The target is TsaE, a tRNA threonylcarbamoyladenosine biosynthesis protein from Bacteroidota.

Target sequence: MMLKASSLAELDEIAKRIIDCSKEKKVILFYGEMGAGKTTLIKIICKLLKVEDLTSSPTFSLVNEYYSPLLEESVYHFDFYRVDEEEEAMDMGVEDYFYSDSYCLVEWPEKIPNLLPESYVTVRVEQKAEERIYTIQ

Starting binder sequence: GPSLAFLKREYRRAKALRREAKERFQAIRRARKGMSPEEREANRGSADELRDLSRYLAELNRLIFFLYQQIKAAQ

Every structure and binding effect here is a computational prediction, with no experimental measurement behind it.

## Step 1: Arg29Tyr

Problem: What does Arg29Tyr, in the binder's first helix, do to predicted binding?

Solution: The variant is far less likely to bind, by the model, and cannot be placed confidently on the target. Arg29 forms a salt bridge with target Glu73 and a hydrogen bond to the backbone of target Asp101. A neutral ring probably cannot stand in for that charge. The starting design remains the parent, the best design so far.

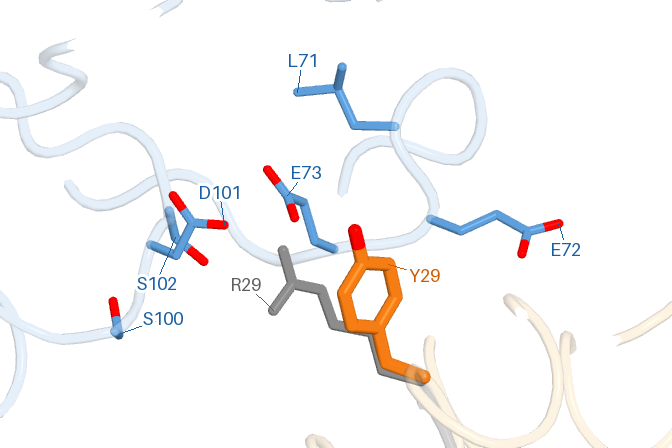
Arg29Tyr is overlaid on the parent's pose near target Glu73 and Asp101, with the old side chain gray, the new one orange and target residues blue. Only one of the repeated predictions is pictured each time, with dashes for its possible hydrogen bonds; a bond that most other predictions lack is treated as absent in the text.

## Step 2: Ala58Asp

Problem: How does Ala58Asp, in the binder's second helix, fare?

Solution: It outperforms the parent in silico. Ala58 only grazes target Glu65, whereas Asp58 packs against this strand residue and hydrogen-bonds to its backbone, which may explain why an acid suits the spot. Elsewhere, binder Ile64 gains contact with target Met92 and binder Tyr68 bonds to target Asp91, while binder Leu50 leaves target Glu72. This variant becomes the parent.

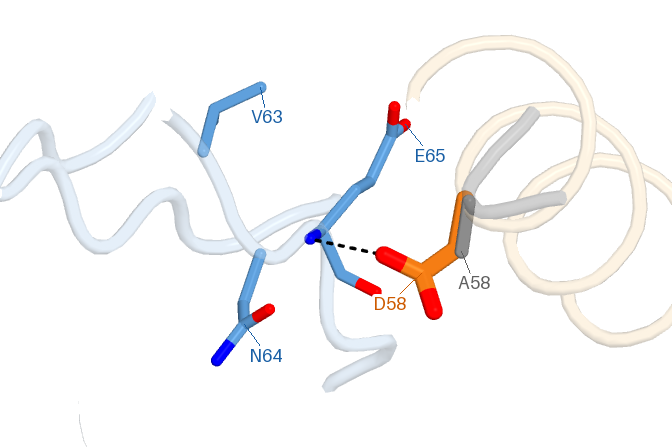
Ala58Asp is shown with target Val63, Asn64 and Glu65.

## Step 3: Asn61Leu

Problem: What follows from Asn61Leu, one turn further along that helix?

Solution: By the model, binding becomes less likely. Leucine preserves the packing on target Val63 but cannot make asparagine's hydrogen bonds to target Glu65 and Tyr97, a plausible cause. The binder's first helix also trades backbone bonds at target Asp91 and Met92 for links to target Glu65 and Ser74. Asn61 stays.

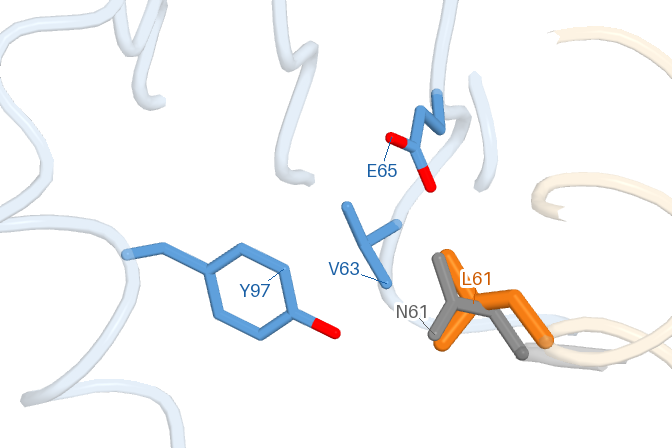
Asn61Leu appears beside target Val63, Glu65 and Tyr97.

## Step 4: Arg55Tyr

Problem: How does the binder respond to Arg55Tyr in its second helix?

Solution: It performs about as well as the parent in silico. Salt bridges to the target's loop residues Glu52 and Asp53 give way to a hydrogen bond to Glu52, suggesting that this charge is dispensable. The parent is unchanged.

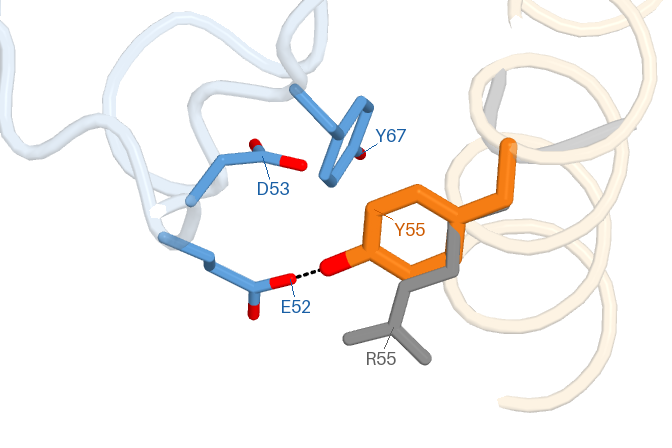
Arg55Tyr is drawn with target Glu52, Asp53 and Tyr67.

## Step 5: Arg32Ile

Problem: What is the effect of Arg32Ile in the binder's first helix?

Solution: The design underperforms badly in silico, and its placement becomes uncertain. Arg32 lies against target Glu72 and forms a salt bridge with it. Short, nonpolar isoleucine presumably lacks both the reach and the charge for this role. Arg32 is retained.

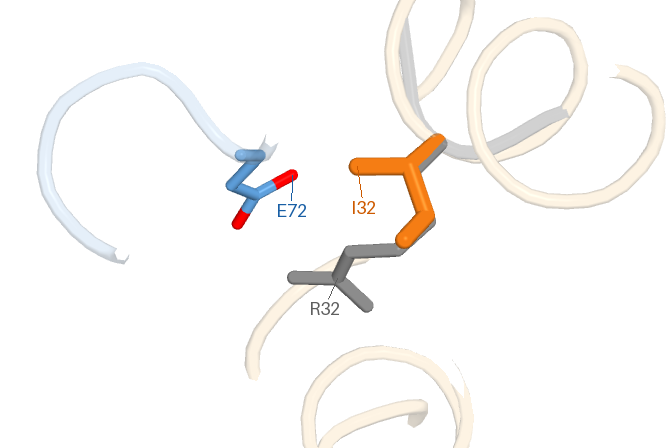
Arg32Ile is overlaid on the parent's pose beside target Glu72.

## Step 6: Ser54Tyr

Problem: Binder Ser54, in the second helix, faces the target's strands. What does Ser54Tyr do?

Solution: It makes binding much less likely, by the model. Serine rests on target Tyr67 and hydrogen-bonds to target Ser74. Tyrosine instead bonds to target Asp53 and packs on target Tyr66 and Tyr67, while binder Phe25, Ile64 and Tyr68 each lose a contact. The ring may be too bulky to let the helices settle. Ser54 remains.

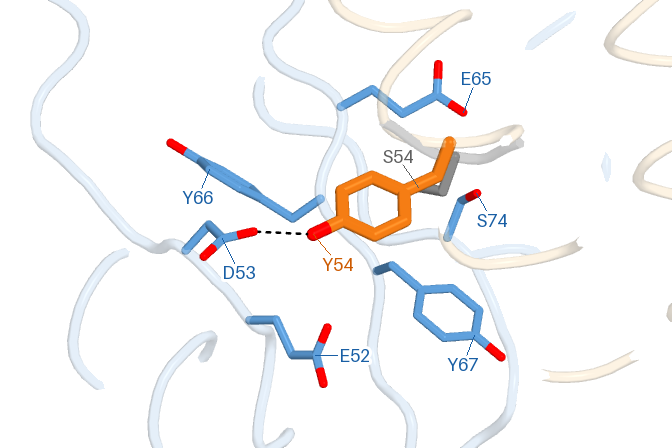
Ser54Tyr is shown among target Asp53, Tyr66, Tyr67 and Ser74.

## Step 7: Arg29Glu

Problem: What happens when Arg29Glu reverses a charge in the binder's first helix?

Solution: The variant falls far behind the parent in silico, with no reliable bound arrangement. Arginine pairs with target Glu73, so glutamate probably turns an attraction into a repulsion. The replacement is dropped.

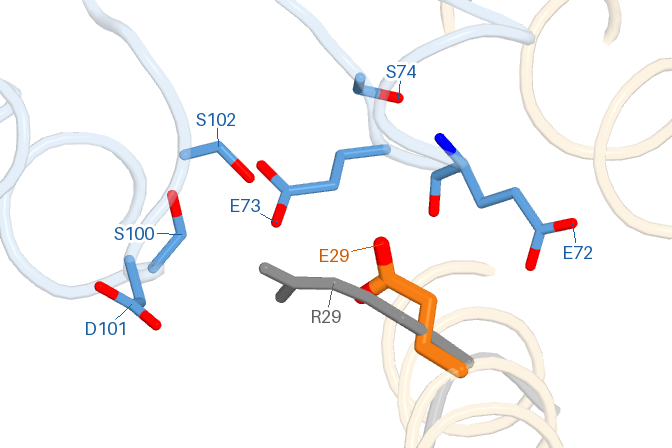
Arg29Glu is overlaid on the parent's pose near target Glu72, Glu73 and Asp101.

## Step 8: Arg51Gln

Problem: How does Arg51Gln, in the binder's second helix, compare with the parent?

Solution: It underperforms in silico. Glutamine still packs on target Glu52 and Tyr67, but offers Glu52 a hydrogen bond in place of a salt bridge. Binder Ser54 also loses its bond to target Ser74. A neutral amide seems a poorer partner for this acid, and Arg51 stays.

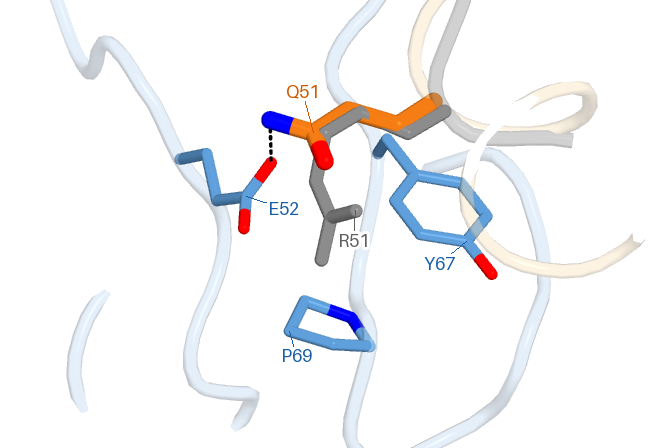
Arg51Gln appears with target Glu52, Tyr67 and Pro69.

## Step 9: Arg29Tyr

Problem: How does Arg29Tyr fare in a binder that now carries Asp58?

Solution: Once again the design is far less likely to bind, by the model, and no dependable complex emerges. Tyrosine cannot form the salt bridge to target Glu73, and Asp58 apparently does not compensate. The parent keeps Arg29.

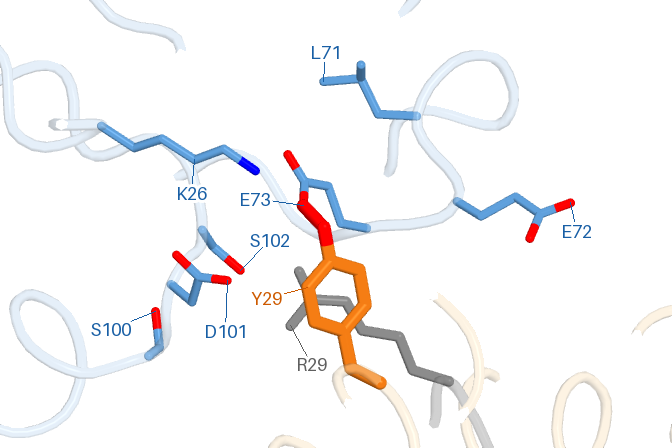
Arg29Tyr is drawn near target Lys26, Glu73 and Asp101.

## Step 10: Phe65Trp

Problem: What comes of Phe65Trp, late in the binder's second helix?

Solution: The variant is more likely to bind, by the model. Phenylalanine packs on target Phe60, Ser61, Leu62 and Met92. Tryptophan gives up Phe60, keeps the others and reaches target Glu88. Its broader ring may better fill the space between the target's loop and helix. The new parent carries Asp58 and Trp65.

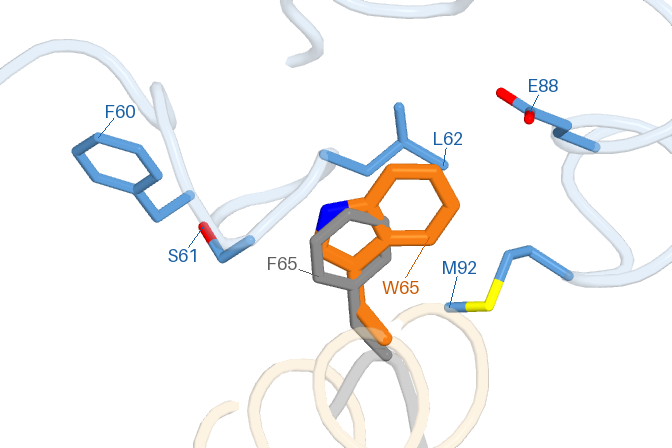
Phe65Trp is shown with target Phe60, Ser61, Leu62, Glu88 and Met92.

## Step 11: Ser54Val

Problem: Returning to binder position 54, what does Ser54Val do?

Solution: The design is level with the parent in silico. Valine loses the hydrogen bond to target Ser74 but extends the packing from target Tyr67 to Glu65 and Tyr66. Taken with the tyrosine result, this suggests that compactness matters more than the hydroxyl. The parent keeps serine.

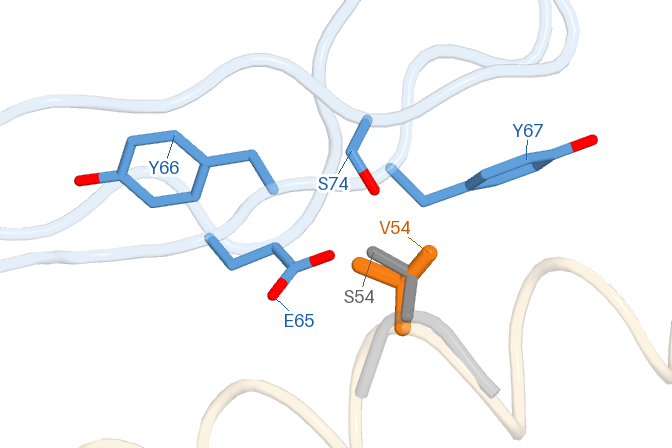
Ser54Val appears beside target Glu65, Tyr66, Tyr67 and Ser74.

## Step 12: Leu57Asn

Problem: What is the result of Leu57Asn, midway along the binder's second helix?

Solution: By the model, binding is about as likely as before. Leucine packs on target Glu65, which asparagine hardly reaches. Binder Tyr11 and Lys15 gain bonds to target Asp91, and binder Arg18 takes over from Lys22 at target Tyr97. These shifts may offset the lost packing. Leu57 is kept.

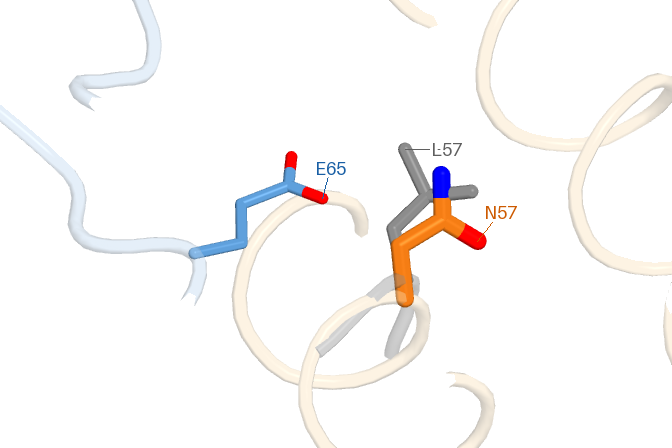
Leu57Asn is drawn next to target Glu65.

## Step 13: Arg29Lys

Problem: How does Arg29Lys, in the binder's first helix, turn out?

Solution: It matches the parent in silico. Lysine keeps the packing and salt bridge with target Glu73, though it loses arginine's bonds to the backbone of target Ser100 and Asp101. Set against tyrosine and glutamate, this points to positive charge as the main requirement. Arg29 stays.

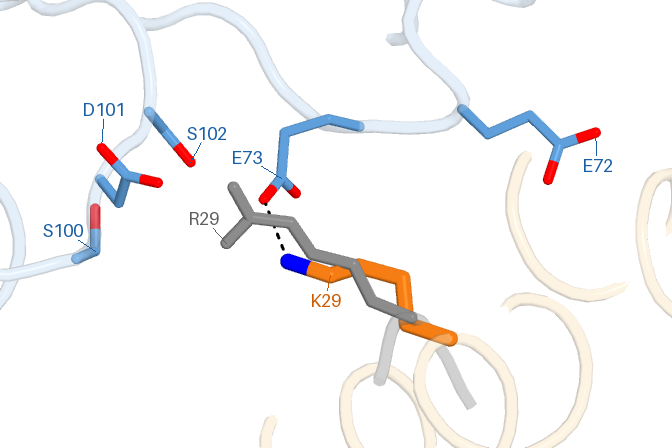
Arg29Lys is shown with target Glu73, Ser100 and Asp101.

## Step 14: Ile64Leu

Problem: What does Ile64Leu, in the binder's second helix, mean for predicted binding?

Solution: The variant is neither more nor less likely to bind, by the model. Both side chains pack on target Met92, and this nonpolar contact seems indifferent to where they branch. Ile64 remains.

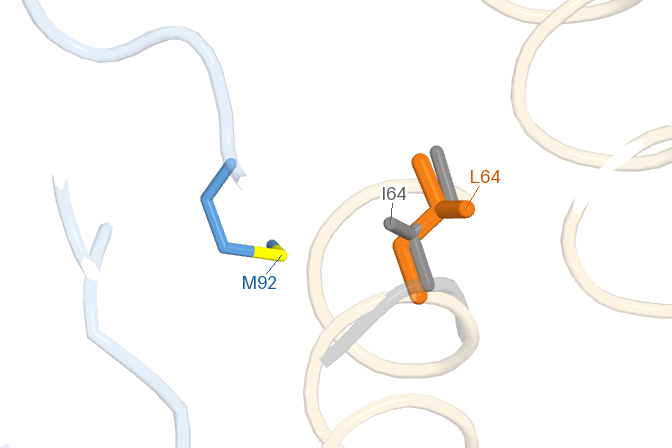
Ile64Leu appears beside target Met92.

## Step 15: Arg51His

Problem: How does the binder perform with Arg51His in its second helix?

Solution: It trails the parent in silico. Histidine touches target Tyr67 and hydrogen-bonds to target Glu52, but loses arginine's packing and salt bridge with that acid. Binder Arg55 also lets go of Glu52, and binder Trp65 of target Glu88. A shorter, mostly neutral side chain appears insufficient, so Arg51 is retained.

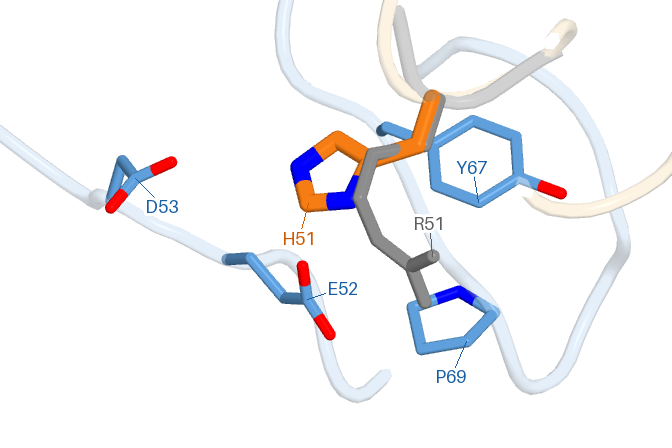
Arg51His is drawn with target Glu52, Asp53 and Tyr67.

## Step 16: Arg51Ile

Problem: What does the nonpolar replacement Arg51Ile do at the same binder position?

Solution: Binding is less likely, by the model. Isoleucine keeps only the contact with target Tyr67, while binder Phe25 parts from target Glu73 and binder Ser54 from target Ser74. Glutamine, histidine and isoleucine all forfeit the salt bridge to target Glu52, making it the likely common cause. The parent stands.

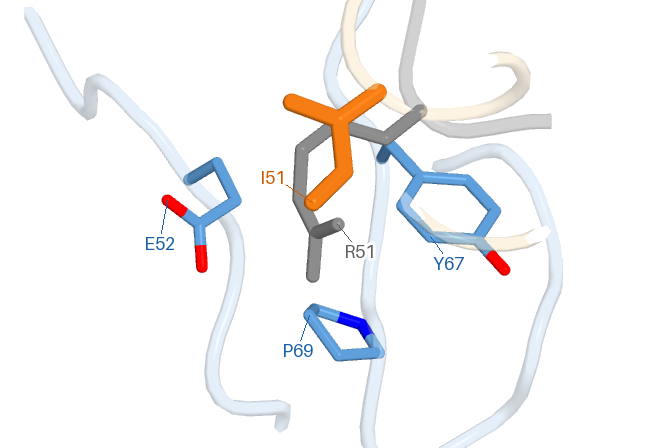
Arg51Ile is shown near target Glu52, Tyr67 and Pro69.

## Step 17: Leu50Glu

Problem: What follows from Leu50Glu, also in the binder's second helix?

Solution: The variant underperforms by a wide margin in silico, and the model cannot settle on how it would bind. Leucine packs on target Tyr67 and Glu72. Glutamate would replace that nonpolar surface with a negative charge beside an acid, probably a poor fit. Leu50 stays.

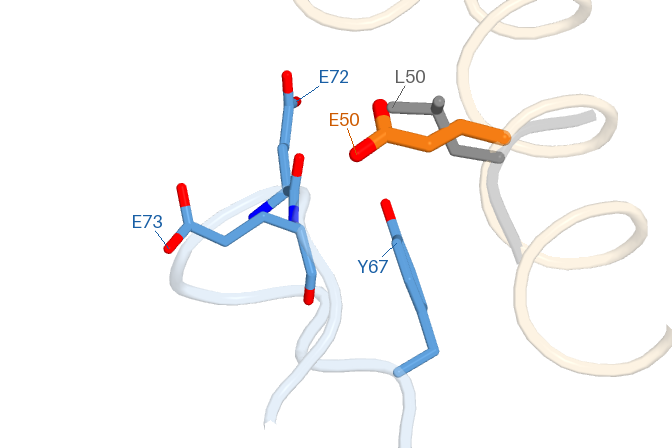
Leu50Glu is overlaid on the parent's pose by target Tyr67, Glu72 and Glu73.

## Step 18: Trp65Arg

Problem: Binder Trp65 lies against target Glu88. How does Trp65Arg fare?

Solution: It is less likely to bind, by the model. Arginine gains a salt bridge with target Glu88 and a bond to the backbone of target Phe60, and still touches target Ser61 and Met92. However, it loses target Leu62, and binder Arg62 and Tyr68 each shed a contact. Aromatic packing seems more valuable here than charge pairing. Trp65 is kept.

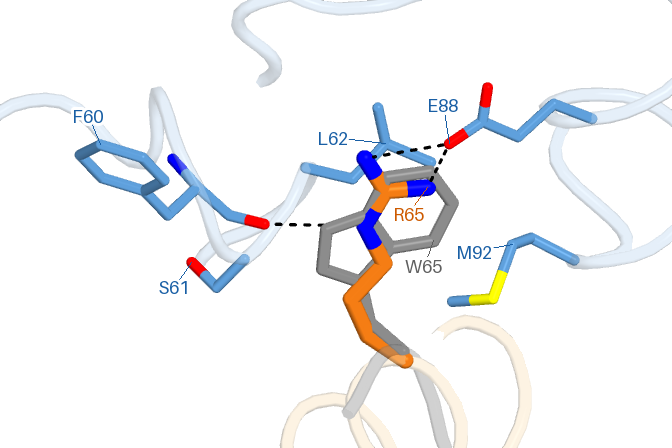
Trp65Arg appears among target Phe60, Ser61, Leu62, Glu88 and Met92.

## Step 19: Asn61Pro

Problem: What is the effect of Asn61Pro within the binder's second helix?

Solution: The design underperforms severely in silico. Like leucine, proline touches target Val63 but cannot hydrogen-bond to target Tyr97. It also tends to distort helices, which may explain the larger drop and the bonds lost by binder Lys22, Ser54 and Lys72. Asn61 remains.

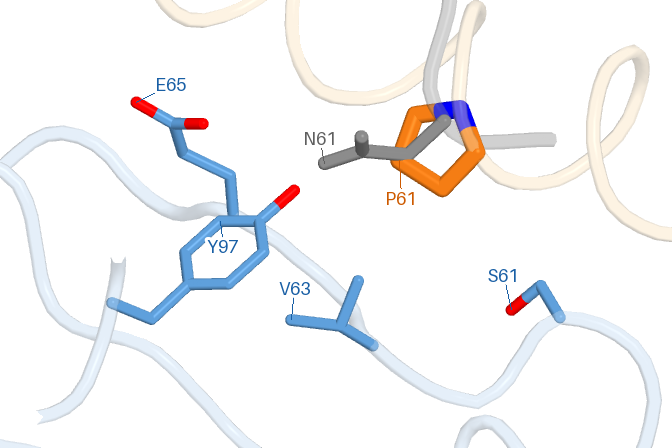
Asn61Pro is drawn with target Ser61, Val63, Glu65 and Tyr97.

## The resulting design

The best design overall carries Ala58Asp and Phe65Trp. It outperforms the starting binder in silico, and its interface is predicted with confidence.

Final binder sequence: GPSLAFLKREYRRAKALRREAKERFQAIRRARKGMSPEEREANRGSADELRDLSRYLDELNRLIWFLYQQIKAAQ

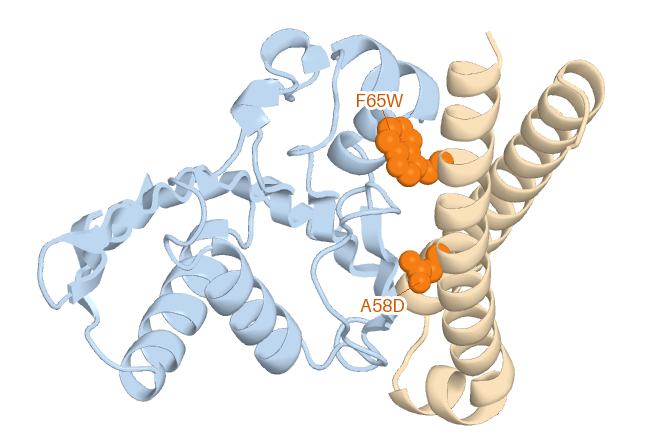
The whole final complex shows the target in pale blue and the binder in pale orange, with the side chains that differ from the start as orange spheres.

## What the target wants

The predictions favor positive charge opposite the target's acids: arginine or lysine at binder position 29 for Glu73, arginine at 32 for Glu72, and arginine at 51 for Glu52. Along the target's strands, they favor leucine at binder position 50, compact serine or valine at 54, and aspartate at 58 to bond with the backbone of Glu65. Binder position 61 does best with asparagine, which bonds to target Tyr97, and 65 with a large aromatic ring, preferably tryptophan, against target Leu62, Glu88 and Met92. Binder positions 55, 57 and 64 each tolerate the one replacement tried.

The predictions disfavor removing the positive charge at binder positions 29, 32 or 51, and placing an acid at 50, a bulky ring at 54, leucine or proline at 61, or arginine at 65.